Designing an antibody Fv against acyl carrier protein

Acyl carrier protein, the target: MSDDIEQRIYELVRRYDGVYLFKQKMLSPQIDIDSDLNFDDDEAAALMEEFFAEFNVARGPFSIDTYYPPEPSLGAILNPFNKRQVPVVPDFTLGMLIESARAGRWLYE

Starting Fv, numbered sequentially along each chain: VH: EVQLQQSGPELVQPGASVKISCKTSGYAAAMRSIHWVKQSHGKSLEWIGGIDTKTDETSYKQSFKDKATLTVDKSSSTAYMELNSLTSEDSAVYYCATNGFNYWGQGTLVTVSA VL: DILLTQSPAILSVSPGERVSFSCRASQSVENFLHWFQQRINGSPRLLIEYAKTLMSGIPSRFSGSGSGTDFTLTINSVESEDIADYYCQQILEAPFTFGSGTKLEIK

The two are predicted to dock like this:
């Protein structure tokens, strides 16, 4: 597992993020799929399905909902005894894909 | 699976306009942007421009900026290119392609009559 | 605009021969270069992405090499189905220019 894994992951990401309309964005392990690349949950889910297959990565506990949690219900919002919670969403970075590809399994919960 | 289906061939008079469609199917992420490419008979491929299907942002090669207009209808997953003020130099096959250039439409022949 | 120069314009080879296609960029495009095959009456088909990566479903006789300004597509043993035009494209920055193409003929 050489330094090629990082570049192969960037190539995969560019299939979904694409050829930018102007100039290629530099990718790095710190890039977040949601906050930096602005993927929605469908785009991110499609990327991750191809990632698991192409890199032979065991999916393990991975769920797209960890990184794209559902909206709170109307009942929870309108309950006067329930303070509104902003969901804490963990980071979802290209580095996580790179490390998981090197390990052969999804490393994050 | 990603597929791009283009509208059929067009025979038009000089000065007219034509609007070519490119209907996409498959994963939404593969549709992030659609690019358009011109190929005149016996000649190379020429990038016309692209459109971000999420934001409607466009980019054009300078020579096509006043010739082509790119749009998208998100509800039908269809991208469009309108070519205006047609001349015989616009006679070509026009392709749409996905954001990685890994999937291409079948091409649309536009013939501008003399 | 980044100019891509392909040479030669025509390659004429016998079945089973090794053939190489050249693409030279007017400035560095790093590894942001694609290779396409286009058969008569067909759409372009992506063979090699990012200079070296063979696309799924493309025969292993195809390979790509190079970086920066000088790129090569190679077919190590040409088959009759390889008769086509071959194009390089830079995808570093707009406008995403193509080379002029190389026609492969079988003697």
């Amino acid at each position: 597992m050489s330094d090629d894994i990082e570049q192969r992951i960037y190539e995969l990401v560019r299939r979904y993020d694409g050829v930018y309309l102007f100039k290629q964005k530099m990718l790095s392990p710190q890039i977040d799929i949601d906050s930096d690349l602005n993927f929605d949950d469908d785009e991110a889910a499609a990327l991750m399905e191809e990632f698991f297959a192409e890199f032979n990565v065991a999916r393990g506990p991975f769920s797209i909902d960890t990184y794209y949690p559902p909206e709170p219900s109307l009942g929870a919002i309108l309950n006067p005894f329930n303070k509104r919670q902003v969901p804490v969403v963990p980071d979802f970075t290209l580095g996580m894909l790179i490390e998981s590809a090197r390990a052969g399994r999804w490393l994050y919960e | 699976e990603v597929q791009l289906q283009q509208s059929g061939p067009e025979l038009v008079q000089p000065g007219a306009s034509v609007k070519i469609s490119c209907k996409t199917s498959g994963y939404a992420a593969a549709m992030r942007s659609i690019h358009w490419v011109k190929q005149s008979h016996g000649k190379s491929l020429e990038w016309i421009g692209g459109i971000d299907t999420k934001t409607d942002e466009t980019s054009y090669k300078q020579s096509f900026k006043d010739k082509a207009t790119l749009t998208v209808d998100k509800s039908s997953s269809t991208a469009y290119m309108e070519l205006n003020s047609l001349t015989s130099e616009d006679s070509a096959v026009y392709y749409c392609a996905t954001n990685g250039f890994n999937y291409w439409g079948q091409g649309t022949l536009v013939t501008v009559s003399a | 605009d980044i100019l891509l120069t392909q040479s030669p314009a025509i390659l004429s080879v016998s079945p089973g021969e090794r053939v190489s296609f050249s693409c030279r960029a007017s400035q560095s495009v790093e590894n942001f270069l694609h290779w396409f095959q286009q058969r008569i009456n067909g759409s372009p088909r992506l063979l090699i992405e990012y200079a070296k990566t063979l696309m799924s479903g493309i025969p292993s006789r195809f390979s790509g090499s190079g970086s920066g300004t000088d790129f090569t597509l190679t077919i190590n043993s040409v088959e009759s189905e390889d008769i086509a035009d071959y194009y390089c494209q830079q995808i570093l920055e707009a406008p995403f220019t193509f080379g002029s193409g190389t026609k492969l003929e079988i003697k």

Every structure and binding outcome here comes from prediction, and nothing is measured.

1. Heavy-chain R32, in CDR-H1, forms a salt bridge with target E43. In the model, does R to W at position 32 tighten or loosen the complex? Result: Neither; the modelled complex holds about as well, and the starting design stays the baseline. W32 lies against target Y16 and E43, while CDR-H3 loses contacts with target G18 and V19. The new aromatic packing may offset the losses.

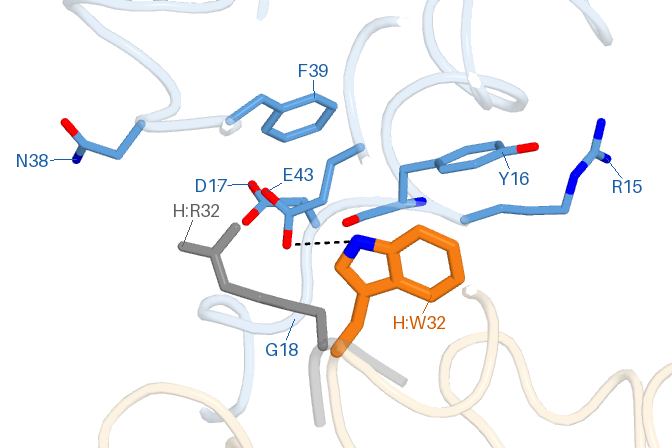
Heavy-chain R to W at position 32 near target Y16 and E43, with the old side chain gray, the new one orange and target residues blue. The close-ups each come from a single predicted structure, whose polar contacts are dashed; a bond that most other predictions lack is treated as absent in the text.

2. Light-chain F32 rests against target R14 and Q24, and light-chain L92 shares a backbone hydrogen bond with Q24. Is a variant with F to L at position 32 and L to F at position 92 an improvement over the baseline? Result: No, it is a predicted step backward. F92 keeps the bond and reaches target K23, but L32 misses R14, and light-chain E93 loses its salt bridge to K23. Either loss could matter.

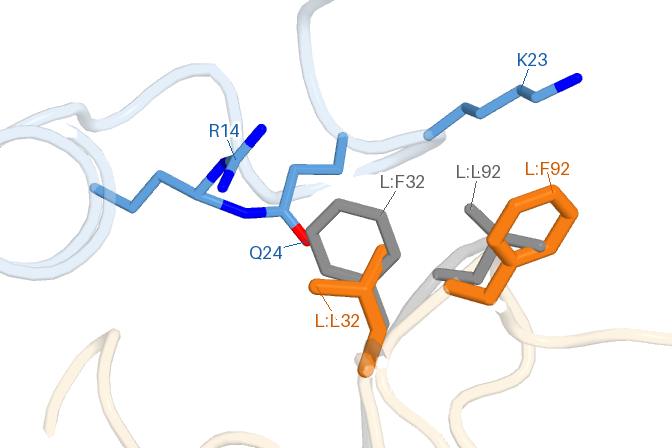
The light-chain replacements at positions 32 and 92, with target R14, K23 and Q24.

3. Heavy-chain E57 touches target L21 and F22, light-chain I91 meets target V19 and Q24, and light-chain E93 pairs with target K23. Would you keep a variant with E to A at position 57, I to Y at position 91 and E to M at position 93? Result: Drop it; predicted binding suffers. Its placement is uncertain, though methionine cannot preserve the salt bridge.

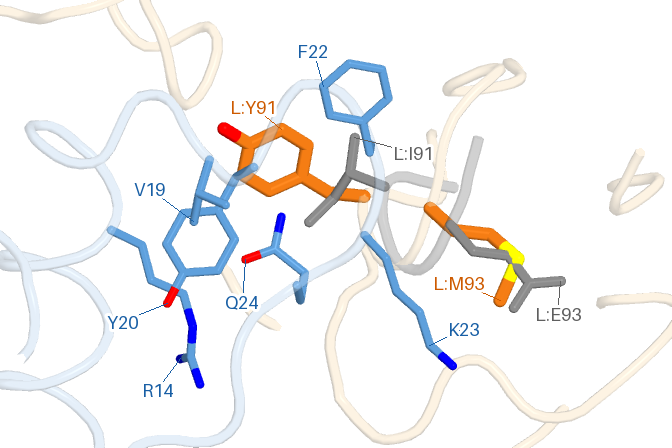
The light-chain replacements at positions 91 and 93, with target V19, K23 and Q24.

4. Heavy-chain Y27 grazes target A46, heavy-chain R32 pairs with target E43, and light-chain F32 covers target R14 and Q24. Do heavy-chain Y to I at position 27 and R to D at position 32, with light-chain F to E at position 32, tighten or loosen the complex? Result: They greatly loosen the modelled complex, leaving no reliable pose. Repulsion between the new aspartate and E43 may contribute.

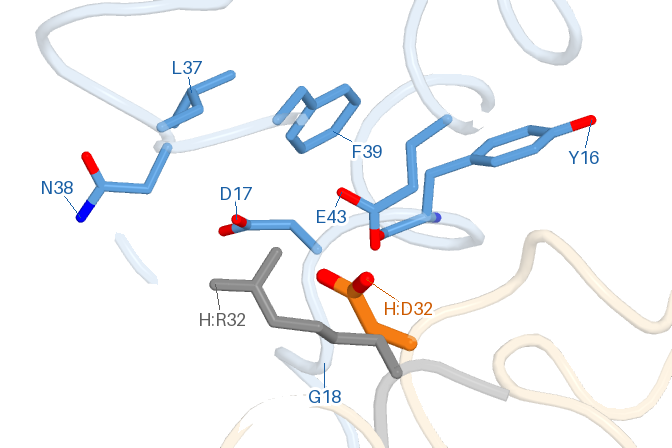
Heavy-chain R to D at position 32, with target D17 and E43.

5. On the light chain, N31 brushes target E11, I91 contacts target V19 and Q24, and F96 sits against target V19 and L21. Do N to D at position 31, I to T at position 91 and F to L at position 96 improve on the baseline? Result: No, predicted binding weakens. The pose is unresolved, but two smaller side chains plausibly cover the hydrophobic loop residues less well.

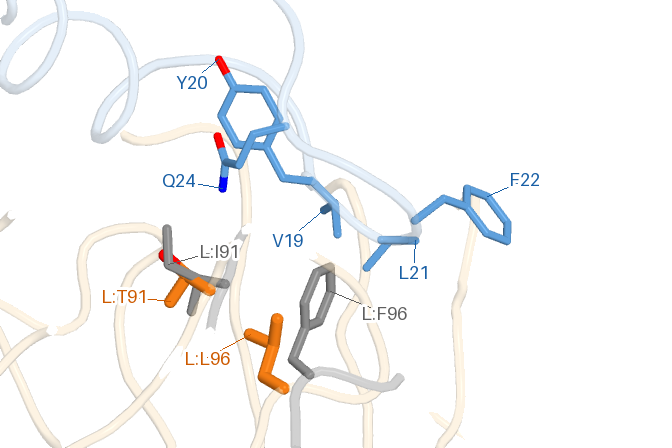
The light-chain replacements at positions 91 and 96, with target V19 and L21.

6. Heavy-chain E57 lies along target L21 and F22, and light-chain F32 along target R14 and Q24. Would you keep E to Y at position 57 together with F to S at position 32? Result: Drop the pair; expected binding falls. No dependable pose emerges, although losing the light-chain ring is a feature shared with trials 2 and 4.

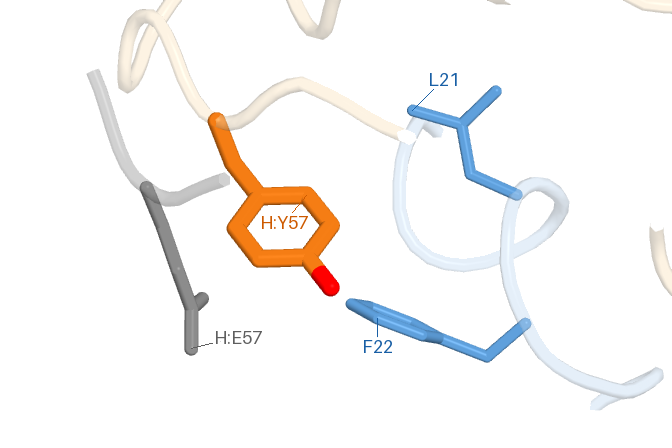
Heavy-chain E to Y at position 57, with target L21 and F22.

7. Target V19 and L21 lightly touch heavy-chain S33 and press against light-chain F96. Do S to W at position 33 and F to Y at position 96 tighten or loosen the complex? Result: They loosen the modelled complex. Both add bulk beside the same residues, so crowding is possible, but the geometry is too uncertain to tell.

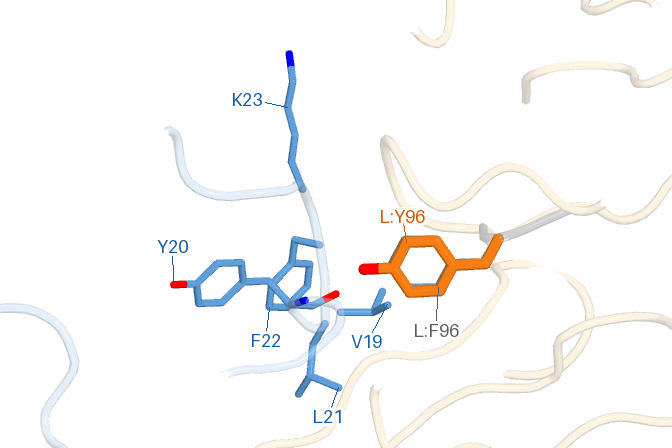
Light-chain F to Y at position 96, laid onto the baseline pose, with target V19 and L21.

8. Heavy-chain K54 pairs with target E43, heavy-chain N99 hydrogen-bonds to the backbone of target Y16 and V19, and light-chain L92 bonds to the backbone of target Q24. Are K to Y at position 54, N to L at position 99 and L to Q at position 92 an improvement? Result: No, they are a predicted setback, without a trustworthy pose. Losing the lysine's charge or crowding the target near position 99 could be responsible.

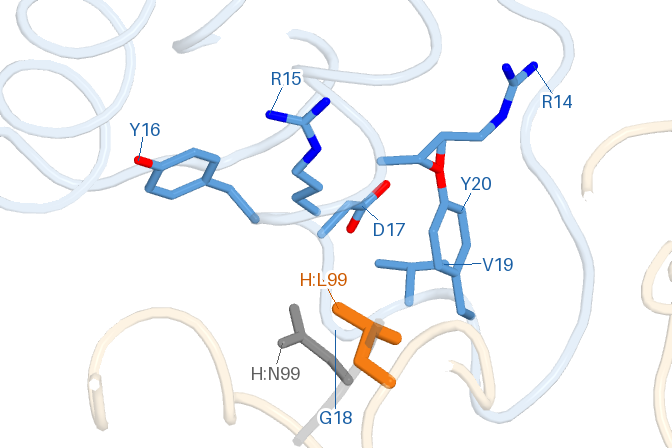
Heavy-chain N to L at position 99, with target Y16, G18 and V19.

9. Heavy-chain R32 pairs with target E43, light-chain Y50 leans on target E11 and R14, and light-chain F96 on target V19 and L21. Would you keep R to Y at position 32, Y to R at position 50 and F to W at position 96? Result: Drop them; computed binding suffers. The model cannot place this variant firmly, though R50 would bring positive charge near R14.

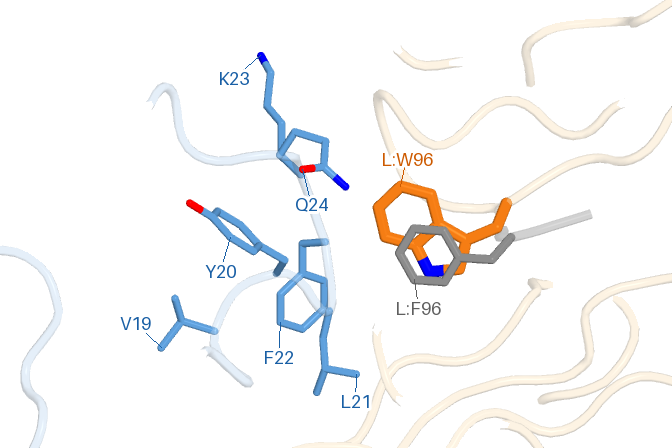
Light-chain F to W at position 96, with target V19 and L21.

10. Heavy-chain N99, in CDR-H3, touches target G18 and bonds to the backbone of target Y16 and V19. Does N to G at position 99 tighten or loosen the complex? Result: It tightens the modelled complex, and this variant becomes the baseline. G99 only skims target R15 and Y20, but heavy-chain M31 now meets Y16, heavy-chain R32 gains a backbone hydrogen bond with Y16, and light-chain L92 settles against target Q24. Removing the side chain apparently lets neighbouring loops fit more closely, outweighing its lost bonds.

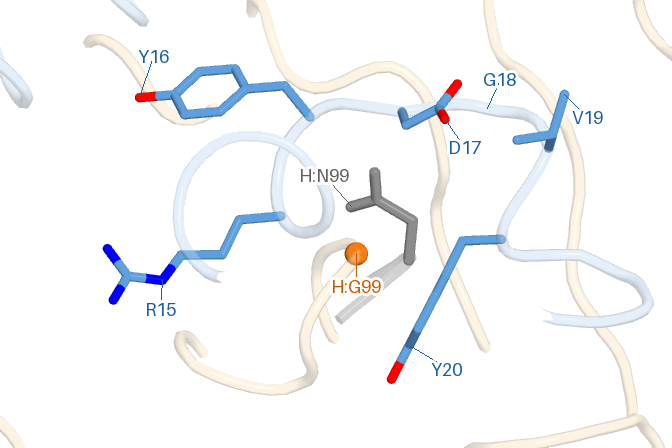
Heavy-chain N to G at position 99, with target R15, Y16 and Y20.

11. Heavy-chain M31 rests on target Y16. Is M to F at position 31 an improvement over the baseline? Result: No, it is a large predicted step backward. F31 finds no consistent contact with the target. The rigid ring may not fit where flexible methionine does, given its present neighbours.

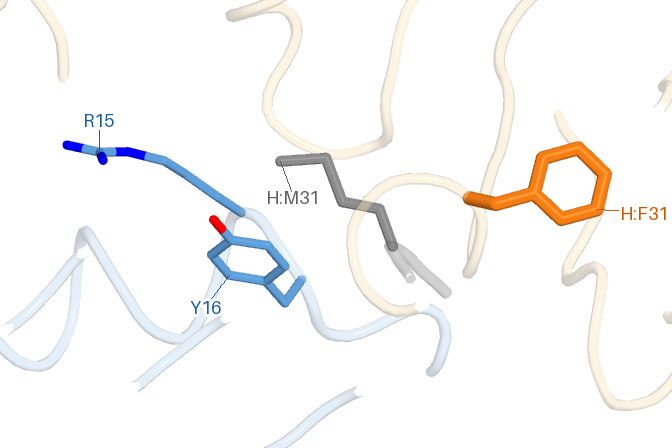
Heavy-chain M to F at position 31, with target R15 and Y16.

12. Heavy-chain I51 grazes target L21. Light-chain E49, a framework residue, forms a salt bridge with target R15 but sits near the like-charged target E11. Would you keep I to R at position 51 with E to Q at position 49? Result: Drop them; predicted binding suffers. R51 still only grazes L21, and Q49 hydrogen-bonds to R15 in place of the salt bridge. The contacts gained in trial 10 vanish, suggesting a shifted fit that either replacement could cause.

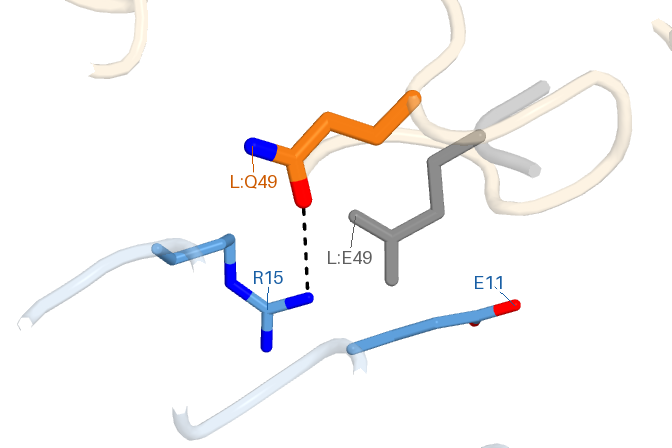
Light-chain E to Q at position 49, with target E11 and R15.

13. On the heavy chain, M31 touches target Y16, R32 engages target Y16, D17, N38 and E43, and N102 brushes target R15. Do M to F at position 31, R to W at position 32 and N to L at position 102 tighten or loosen the complex? Result: They tighten the modelled complex and form the new baseline. F31 nestles among target Y16, D42, E43 and A46, W32 covers R15 and Y16, and L102 stays marginal. Heavy-chain A28 reaches target E50 and heavy-chain S33 bonds to D17, while light-chain E49 loses its salt bridge. Since F31 alone does so poorly, its fit seems to depend on one or both accompanying replacements.

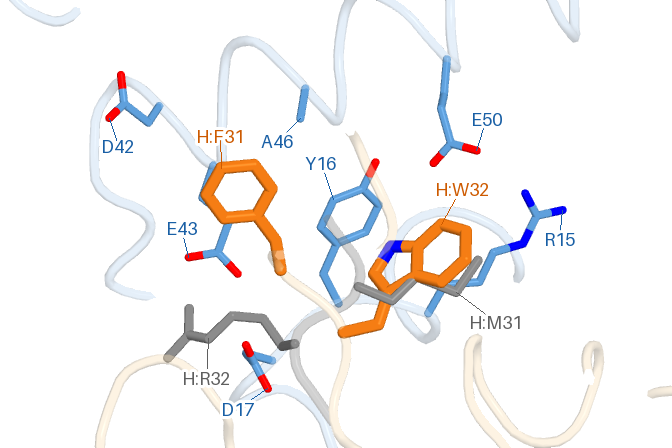
The heavy-chain replacements at positions 31 and 32, with the old binder laid onto the new pose, near target R15, Y16, E43 and A46.

14. Heavy-chain I51 skims target D17 and L21, light-chain E93 touches target K23, and light-chain F96 lies against target Y20 and L21. Do I to K at position 51, E to D at position 93 and F to Q at position 96 improve on the baseline? Result: No, expected binding weakens. D93 and Q96 bond to the target backbone, but the ring's packing disappears, as do CDR-H1's bonds to D17. The new polar contacts probably fail to repay those losses.

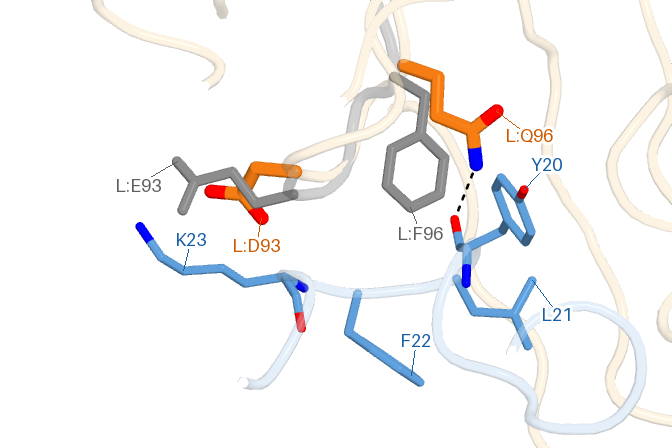
The light-chain replacements at positions 93 and 96, with target Y20, L21 and K23.

15. On the heavy chain, D52 bonds to the backbone of target G18 beside the like-charged target D17, S59 touches target L21 and F22, and G99 grazes target R15. Would you keep D to E at position 52, S to A at position 59 and G to N at position 99? Result: Drop them; predicted binding suffers badly. E52 meets G18 and L21, A59 retains only F22, and N99 bonds to the backbone of target R14 and D17. CDR-H1 loses contacts with target Y16, A46 and E50, consistent with a side chain at position 99 holding it away.

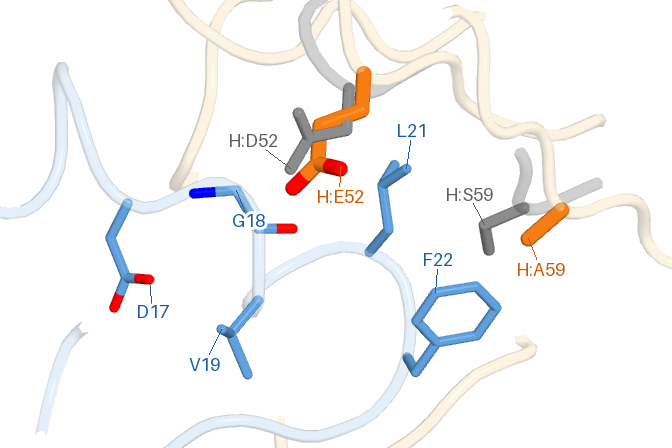
The heavy-chain replacements at positions 52 and 59, with target G18, L21 and F22.

16. Heavy-chain A28 touches target E50, heavy-chain G100 brushes target R15 and Y20, and light-chain E49 abuts target E11. Do A to V at position 28, G to W at position 100 and E to L at position 49 tighten or loosen the complex? Result: They loosen the modelled complex sharply, and its arrangement becomes doubtful. Tryptophan may simply lack room in CDR-H3.

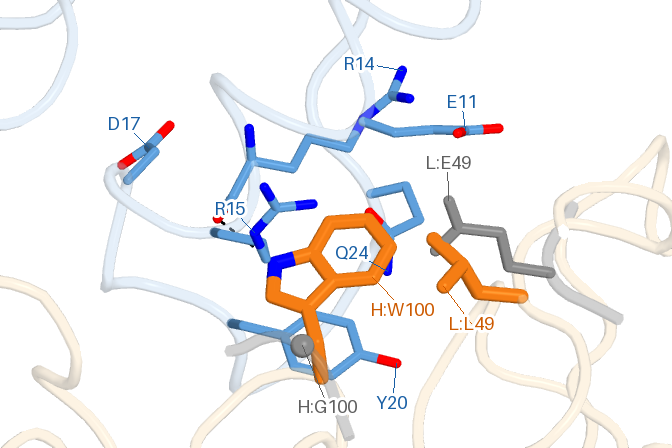
The replacements at heavy-chain position 100 and light-chain position 49, with target E11, R15 and Y20.

17. Heavy-chain D52 lies against target D17, and light-chain E49 against target E11, each acid facing another. Are D to N at position 52 and E to Q at position 49 an improvement? Result: Yes, a predicted improvement, and the new baseline. Q49 hydrogen-bonds to E11, while N52 merely skims target L21. The amides probably relieve repulsion, though their shares cannot be separated. Unlike in trial 12, E49 has no salt bridge to lose.

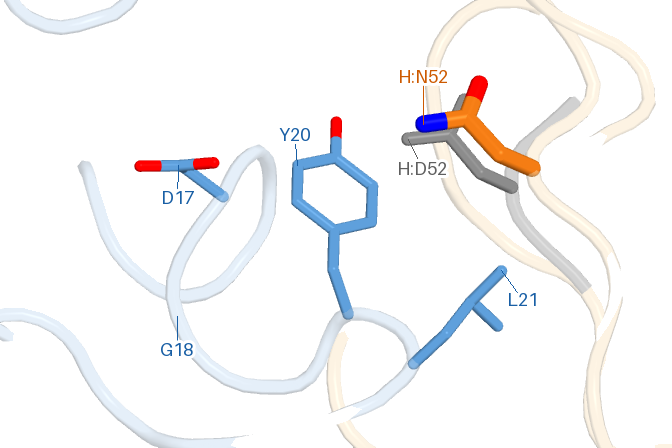
Heavy-chain D to N at position 52, with target D17, G18 and L21.

18. Heavy-chain S33 lightly touches target Y20 and L21, and heavy-chain E57 rests on target L21 and F22. Would you keep S to Q at position 33 with E to V at position 57? Result: Drop them; computed binding falls steeply. Q33 bonds to the backbone of target D17 and meets L21, but V57 loses L21 and light-chain E93 loses its salt bridge with target K23. These modest shifts do not fully explain so large a fall.

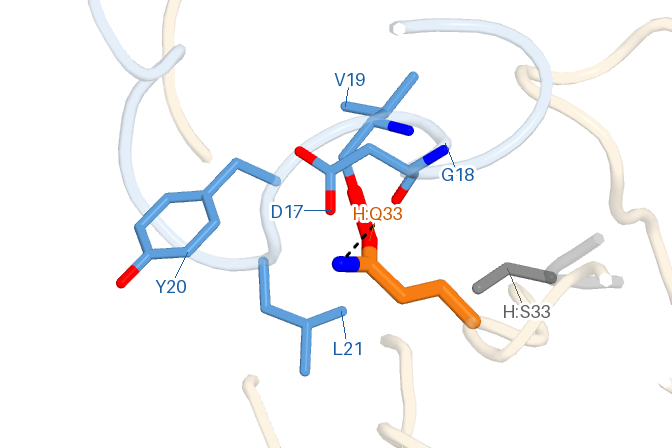
Heavy-chain S to Q at position 33, with target D17 and L21.

The best design comes from trial 17 and is predicted to bind far better than the start, with a confidently modelled interface. It carries heavy-chain F31, W32, N52, G99 and L102, and light-chain Q49.

Its sequence: VH: EVQLQQSGPELVQPGASVKISCKTSGYAAAFWSIHWVKQSHGKSLEWIGGINTKTDETSYKQSFKDKATLTVDKSSSTAYMELNSLTSEDSAVYYCATGGFLYWGQGTLVTVSA VL: DILLTQSPAILSVSPGERVSFSCRASQSVENFLHWFQQRINGSPRLLIQYAKTLMSGIPSRFSGSGSGTDFTLTINSVESEDIADYYCQQILEAPFTFGSGTKLEIK

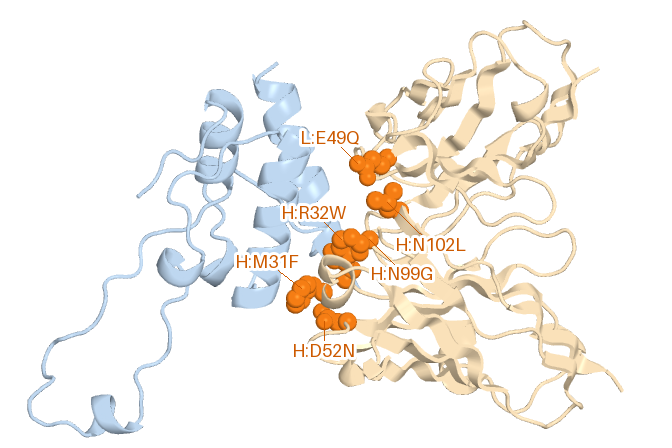
The final complex, with the target pale blue, the binder pale orange and the side chains that differ from the start as orange spheres.

The predictions favor aromatic heavy-chain F31 and W32, introduced together with L102, over the target's helical R15, Y16, E43 and A46. They favor glycine at heavy-chain position 99, and neutral amides at heavy-chain position 52 and light-chain position 49, where acids would face target D17 and E11.

They also favor keeping light-chain F32 and Y50 against target R14, and the salt bridges from heavy-chain K54 to target E43 and light-chain E93 to target K23. The target's loop from Y20 to Q24 is held by light-chain F96, heavy-chain E57 and S59, and backbone bonds from CDR-L3. The models argue against added bulk at heavy-chain positions 33, 99 and 100 and against giving up those light-chain rings, although most of that evidence comes from combined replacements.